# Designing a minibinder against a phage tail protein

The target was a phage tail protein from Enterobacteriaceae, possibly a single domain of it.

Target sequence: MGEAAKRGVGTGENQIPDMASFSGVRDYYGKQLLPGGLILQWLTIPSSAAAKAVTLNNGNYQLSGYKWPQSFGVLFAVFATKVSGSTNEAYAISVNRHSTDVIVTWNARKADDVHILGIGKL

Starting minibinder: MERLTFEEALRRLYQAMAEAYRAGEGPSEALYRRLAELWFELEAAMAREFSGEDVSGLEAVREEQVEANIRDFRRIFARLLELLRNQ

Co-folded model of the target and the binder:
């Protein structure tokens, strides 16, 4: 019986991700149960996917279709960050609070990674 | 707050959340700030560890972001306390 079979699949129902597997991976995602029925979830969207974002009429870029590892019952807060290694800038960025997936909109450099954190209840 | 790895930030956030959940009338001001700072550290660690990014730009807006995080945690716990009263 392998290590994964003992813990189950890393992004599966109520599993704690294997922290060693996070190192250096751009498509990184996971979930963590918290006290009180809360759950924290995270996603990193790679620059290659961000480069394909839709350009809105106002010139902002938008990505959609990225699912949380587990749908929230109630999503309380979502945070998103884009950081360019070449400019050391943080961008203005917004996220629609969807319980099943993430819609991210930003007004700066298109092709940088997007790091998203969400907290809510199941 | 010191620079934390993602794992350490997550562990400390879990512990602070447990403390906040046990607080009968909601978290103290100091606890809200600690939660907010740990949330910031978690974002910074994601950028460093998952993308190899230099986070000095994010650090430059730390206080603005921490203040926003405090407001979010107050809303989260206000909602949780409301739900518990209706049980």
């Amino acid at each position: 019986m392998g290590e994964a079979a003992k813990r189950g699949v890393g992004t599966g129902e109520n599993q704690i991700p294997d922290m060693a597997s996070f190192s250096g991976v751009r498509d990184y995602y996971g979930k963590q149960l918290l006290p009180g029925g809360l759950i924290l979830q995270w996603l990193t969207i790679p620059s290659s996917a961000a480069a394909k974002a839709v350009t809105l009429n106002n010139g902002n870029y938008q990505l959609s279709g990225y699912k949380w590892p587990q749908s929230f019952g109630v999503l309380f807060a979502v945070f998103a960050t884009k950081v360019s290694g070449s400019t050391n800038e943080a961008y203005a960025i917004s996220v629609n609070r969807h319980s099943t997936d993430v819609i991210v909109t930003w007004n700066a450099r298109k092709a940088d990674d997007v790091h998203i954190l969400g907290i809510g209840k199941l | 707050m010191e620079r934390l790895t993602f794992e350490e930030a997550l562990r400390r956030l879990y512990q602070a959340m447990a403390e906040a959940y046990r607080a009968g009338e909601g978290p103290s001001e100091a606890l809200y700030r600690r939660l907010a700072e740990l949330w910031f550290e978690l974002e910074a660690a994601m950028a460093r560890e998952f993308s190899g990014e230099d986070v000095s730009g994010l650090e430059a807006v730390r206080e603005e972001q921490v203040e926003a995080n405090i407001r979010d945690f107050r809303r989260i716990f206000a909602r949780l306390l409301e739900l518990l009263r209706n049980q």

All structures and changes in binding described here were predicted by a computational model, and none was measured.

## The third helix

The first design made the swap V61R in the binder's third helix, where Val61 had no lasting contact with the target. Predicted affinity increased, and this became the working design. Arg61 made no lasting contact either, but the binder's loop residue Glu53 gained a hydrogen bond to target His115, while also approaching the like charge of target Asp113. The benefit may therefore have been indirect.

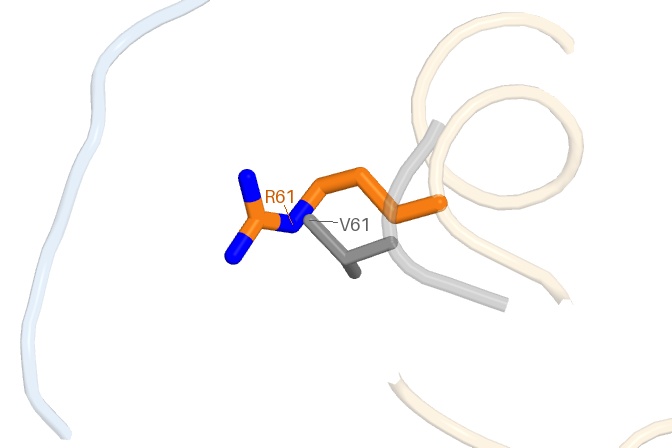
V61R, with no target residue near enough to draw; close-ups show the old side chain in gray, the new in orange and target residues in blue. Here and below, any dashes link polar atoms that lie close in one sampled model; the description keeps to bonds found in a majority of the models.

## The first and second helices near target Trp42

The next design combined F6Y, E7S and S51Q. In the binder's first helix, Phe6 lay against target Trp42 and Glu7 had no steady partner; in the second, Ser51 hydrogen-bonded to target Asp113 and His115. Predicted affinity decreased sharply, and the model could not place the binder reliably. Glutamine may have been too long to reproduce the serine's bonds, but the effects of the three swaps could not be separated.

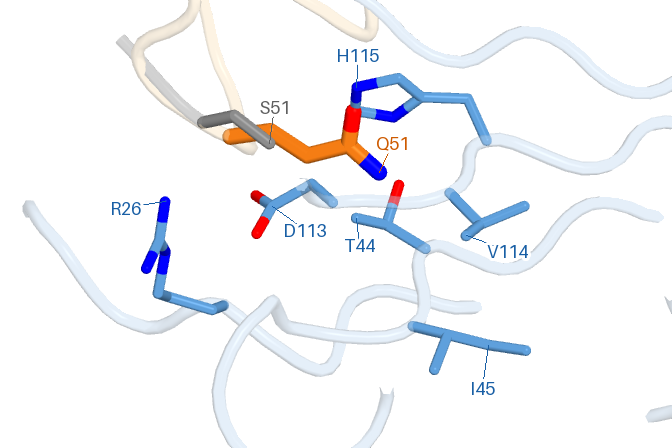
S51Q, overlaid on the earlier pose, with target Thr44, Asp113 and His115.

L13M, F50Y and R79K were then made together. Binder Leu13 only grazed target Leu40, Phe50 nestled against target Tyr28, Trp42 and Thr44, and Arg79 rested on target Phe76. A large decrease in predicted affinity followed, with no dependable bound structure. Each swap was chemically conservative, yet the combination was not tolerated. A tyrosine hydroxyl can be costly to bury, although either of the other swaps could have been responsible.

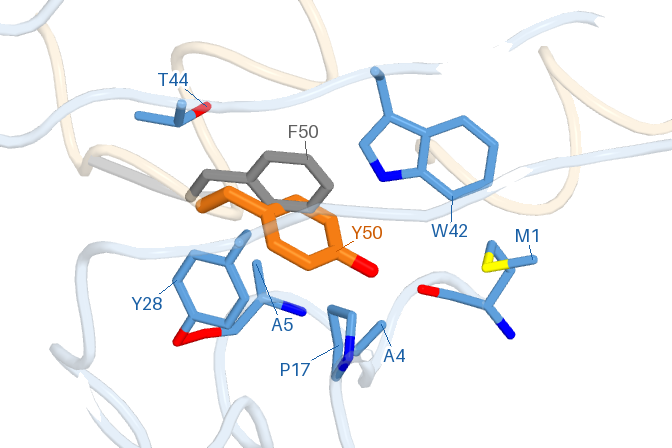
F50Y, overlaid on the earlier pose, with target Tyr28, Trp42 and Thr44.

F50R alone replaced the binder ring that met target Tyr28, Trp42 and Thr44. Predicted affinity decreased steeply, and the binder's position became uncertain. This largely aromatic patch probably favored a nonpolar ring, a reading consistent with the tyrosine design as well. Arginine brought a flexible chain and a charge that is expensive to remove from water.

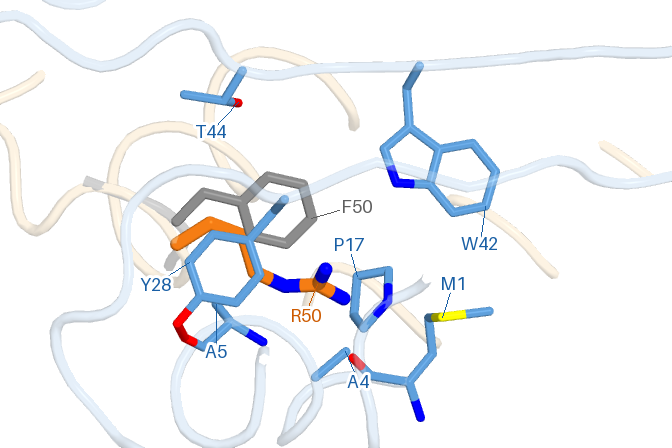
F50R, overlaid on the earlier pose, with target Tyr28, Trp42 and Thr44.

Next door in the second helix, E49I replaced a glutamate that had no persistent contact with the target. The design showed a large decrease in predicted affinity and no trustworthy binding arrangement. The contacts did not explain why this position mattered.

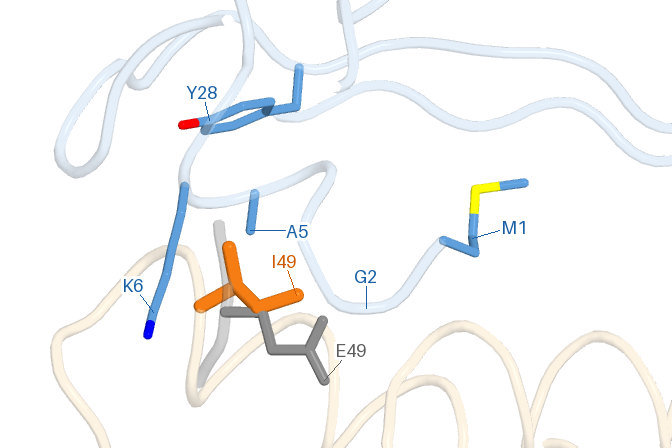
E49I, overlaid on the earlier pose, with target Met1, Ala5, Lys6 and Tyr28.

In the first helix, F6L exchanged the ring lying against target Trp42 for a branched aliphatic side chain. Predicted affinity decreased greatly, leaving the complex poorly defined. Since leucine is also hydrophobic, the size and flat shape of phenylalanine probably mattered in meeting the tryptophan.

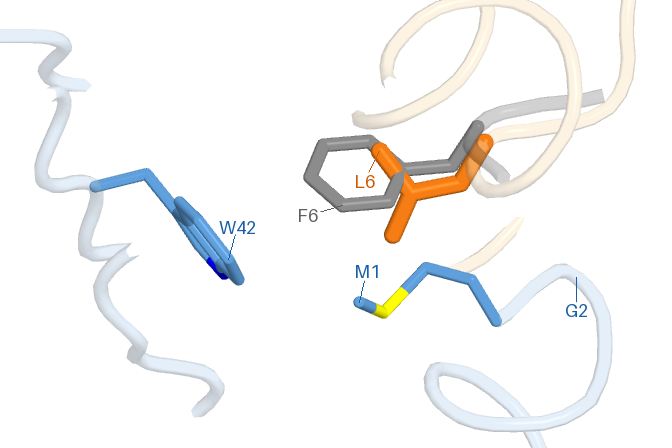
F6L, overlaid on the earlier pose, with target Met1, Gly2 and Trp42.

Another design carried E7L, A47Y and L83Y, one swap in each helix. Binder Glu7 lacked a steady partner, Ala47 sat against target His115, and Leu83 touched target Phe76. The model predicted a large decrease in affinity and gave no reliable placement. Both tyrosines added bulk where smaller residues already reached the target, so crowding was plausible, but no individual swap could be blamed.

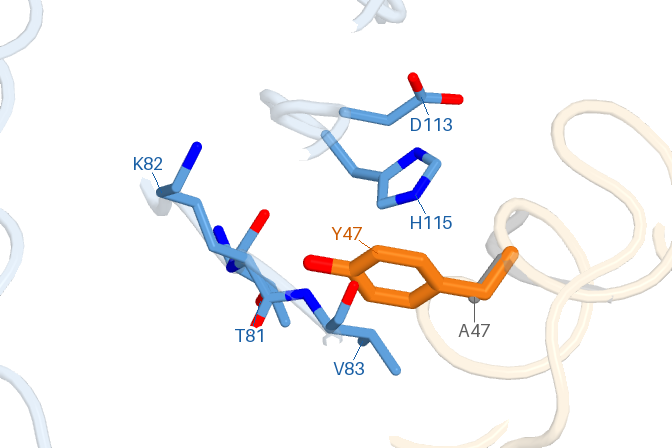
A47Y, overlaid on the earlier pose, with target Thr81, Val83, Asp113 and His115.

E7V, A47G and E49D came next. Of the binder residues replaced, only Ala47 had a regular contact, with target His115. Predicted affinity again decreased sharply, and the way the proteins met was left unresolved. Valine, glycine and aspartate all favor helices less than the residues they replaced, so together they may have unsettled the binder's fold.

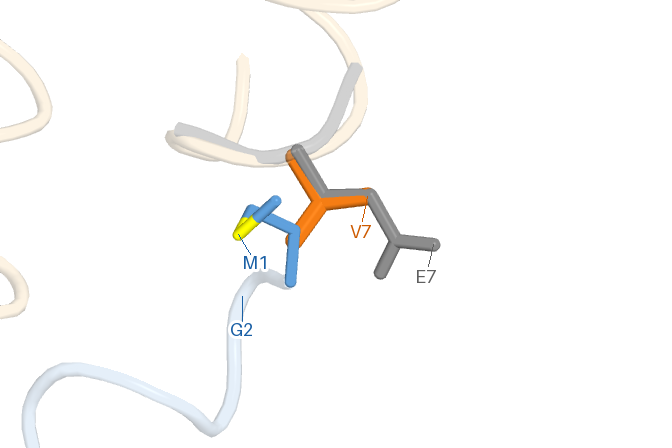
E7V, overlaid on the earlier pose, with target Met1 and Gly2.

E49K reversed the charge of binder Glu49, which had no regular partner on the target. The decrease in predicted affinity was large, and no credible complex emerged. Hydrophobic and positive replacements had now each fared badly alone, and the shorter acid had done so in combination. Glutamate may have supported the binder's own structure, but the interface contacts offered no explanation.

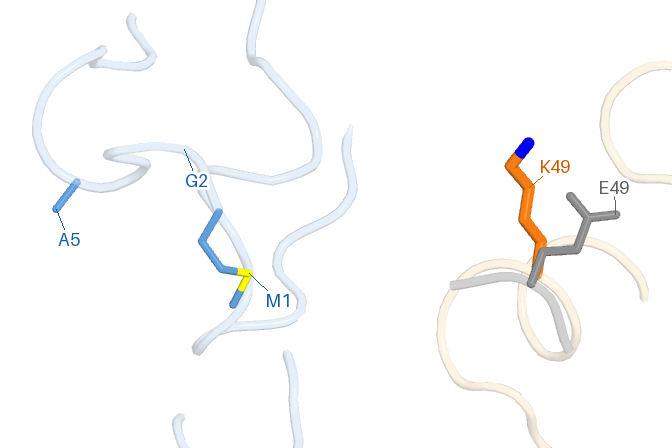
E49K with target Met1, Gly2 and Ala5.

## Along the first helix and beside target Asp113

Y21V shortened a side chain in the binder's first helix that touched target Gly36. Predicted affinity was essentially unchanged, and the working design kept its tyrosine. Val21 touched both Pro35 and Gly36 of the target, while binder Glu53 lost its hydrogen bond to target His115. A small nonpolar group apparently served this spot about as well as a ring.

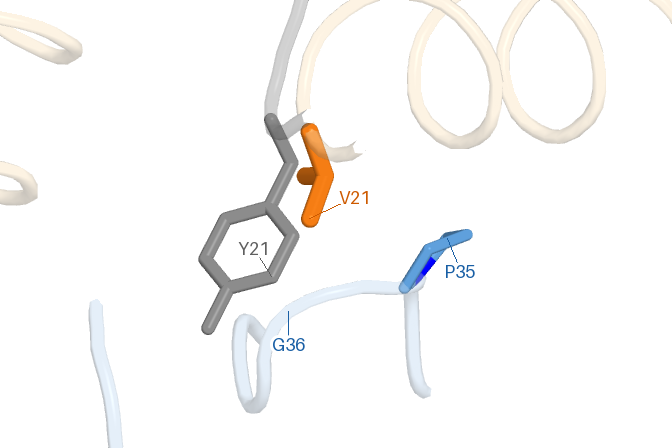
Y21V with target Pro35 and Gly36.

The swap E7D trimmed binder Glu7, which had no sustained contact, while keeping its charge. Predicted affinity held about level, and the swap was not carried forward. Asp7 found no partner either, suggesting that the length of this acid mattered little. Whether its charge mattered remained open, because the uncharged replacements had all come with other swaps.

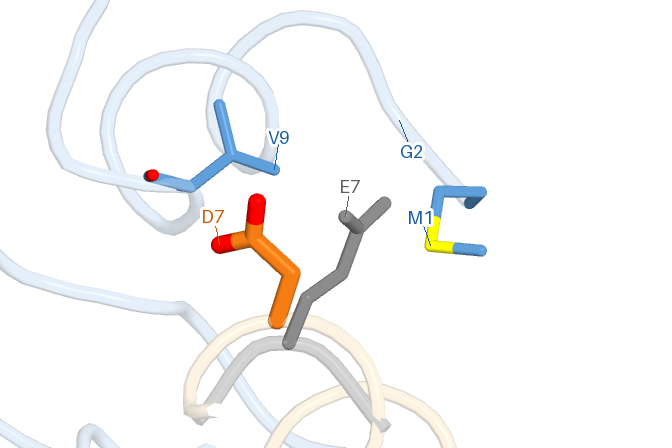
E7D with target Met1, Gly2 and Val9.

S51G removed the binder hydroxyl that hydrogen-bonded to target Asp113 and His115. Predicted affinity decreased substantially. Gly51 only brushed those residues, and a new contact between binder Glu53 and target Asp113 did not compensate. The lost hydrogen bonds were the likely cause, perhaps compounded by glycine's flexibility. Together with the earlier glutamine design, this suggested a need for a short polar side chain.

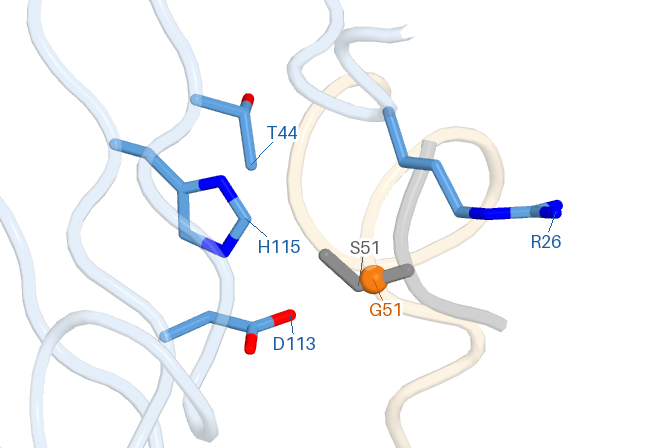
S51G with target Arg26, Thr44, Asp113 and His115.

With F6R, a charged side chain replaced the binder ring resting on target Trp42. There was a steep decrease in predicted affinity, and the model settled on no convincing arrangement. Arginine can stack on tryptophan, but here it was no substitute. The leucine, arginine and tyrosine designs were all consistent with a preference for a plain aromatic ring, although tyrosine was never tested alone.

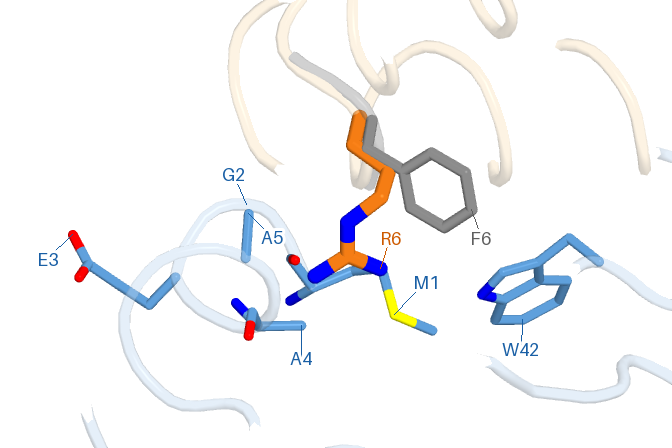
F6R, overlaid on the earlier pose, with target Met1, Ala4, Ala5 and Trp42.

## Around target Phe79 and Val83

In the binder's third helix, D72E lengthened an acidic side chain that lay against target Phe79. Predicted affinity increased, making this the working design. Glu72 kept the Phe79 contact, while binder Ser51 lost its hydrogen bond to target His115, which was evidently dispensable. Glutamate's longer reach and greater preference for helices may have helped, although the contact changes alone did not account for the gain.

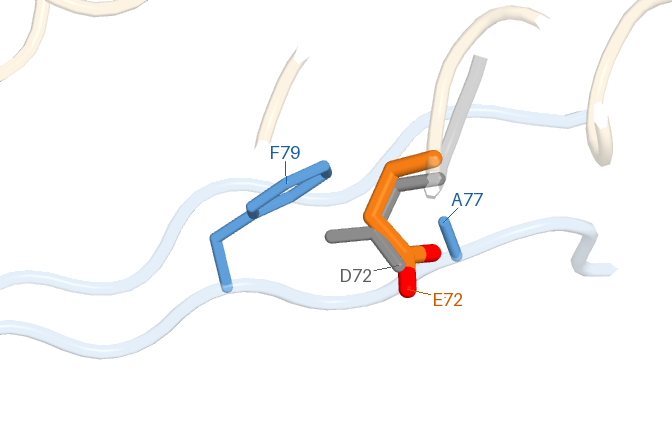
D72E with target Ala77 and Phe79.

The following design combined Q15R, W39M and E43Q. Binder Gln15, in the first helix, had no lasting contact. In the second helix, Trp39 spread across target Leu40, Phe79, Leu117 and Ile119, and Glu43 touched target Leu117. Predicted affinity increased greatly, and all three swaps entered the working design.

Arg15 remained without a steady partner, Met39 touched target Phe79 and Leu117, and Gln43 lay against target Thr81. Elsewhere, binder Met17 gained contact with target Pro35, Leu58 with target Val83, and Asn69 with target Phe79. A slimmer, flexible methionine may have let the helices settle closer, and glutamine removed a charge beside a nonpolar surface. Neither explanation was tested separately, so the credit belonged to the set.

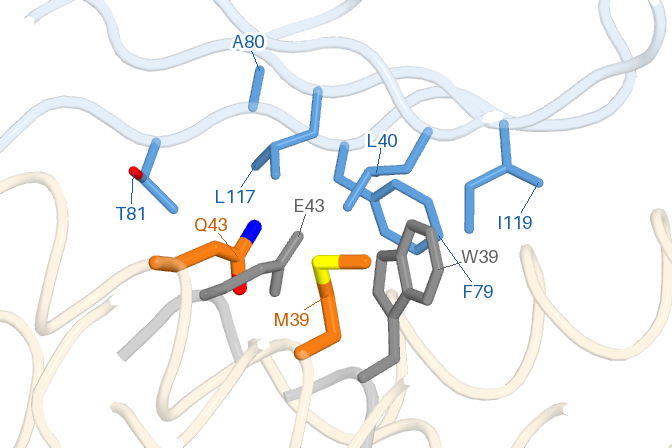
W39M and E43Q with target Leu40, Phe79, Thr81, Leu117 and Ile119.

A47I enlarged a side chain in the binder's second helix that only skimmed target Val83 and His115. Predicted affinity decreased sharply. Ile47 pressed against both residues, binder Leu10 gained contact with target Leu34 and Leu40, and binder Leu42 reached target Leu40. However, binder Met17 lost target Leu34 and Pro35, and binder Ala18 also lost Pro35. The added bulk probably shifted the binder, trading local packing for contacts along the first helix. Alanine may have offered a useful balance of small size and helix stability, which would fit the tyrosine and glycine designs too.

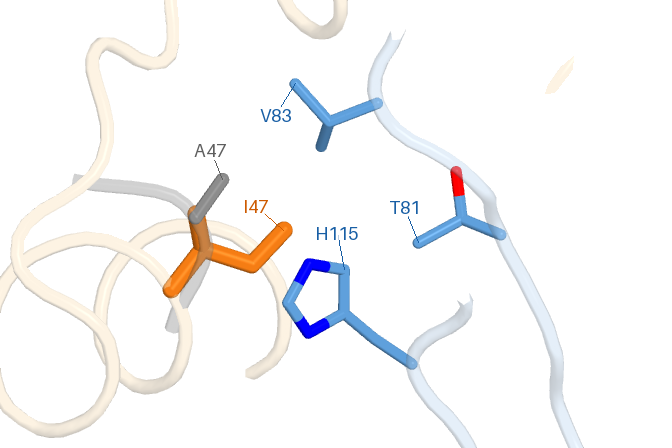
A47I with target Thr81, Val83 and His115.

## The whole interface

The best design carried V61R, D72E, Q15R, W39M and E43Q. Its predicted affinity showed a large increase over the start, and its interface was modelled with confidence.

Final minibinder: MERLTFEEALRRLYRAMAEAYRAGEGPSEALYRRLAELMFELQAAMAREFSGEDVSGLEARREEQVEANIREFRRIFARLLELLRNQ

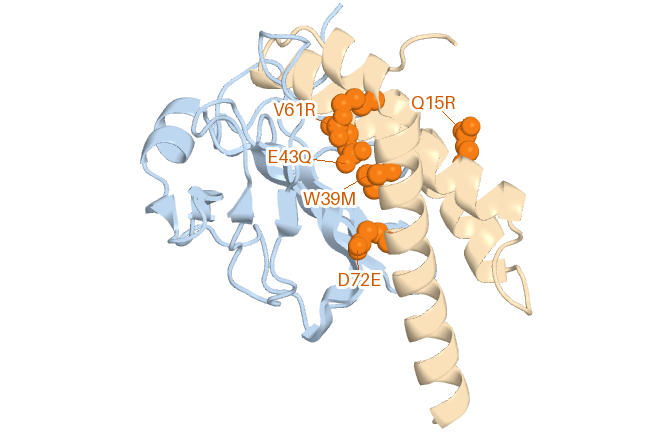
The final complex, with the target in pale blue, the binder in pale orange and side chains that differ from the start as orange spheres.

The predictions favored broad nonpolar coverage of the target's strands. Phenylalanine was preferred at binder positions 6 and 50, both against target Trp42, with Phe50 also meeting target Tyr28. Binder Met39, Leu42 and Met46 covered target Leu117, while Tyr14 and Met17 lay over target Leu34 and Pro35. In the third helix, Phe73, Ile76, Leu80 and Leu83 collectively covered target Phe76, Phe79 and Ile119, though most of these supporting contacts were never probed individually.

Polar side chains were favored at particular sites. Binder Ser51 supplied a short hydrogen-bond donor to target Asp113, and Glu53 bonded to target His115. In the final model, binder Glu72 formed a hydrogen bond to the backbone of target Val78 and a salt bridge with target Arg97, while Arg61 touched target Ala90. Arg15, Met39 and Gln43 were favored as a group, and positions 7 and 21 tolerated the smaller residues tried there alone.

The predictions argued against replacing Phe6 or Phe50, removing the Ser51 hydroxyl, adding bulk at Ala47, or changing Glu49 merely because it lacked a target contact. They favored side chains sized to let all three helices rest on the target together.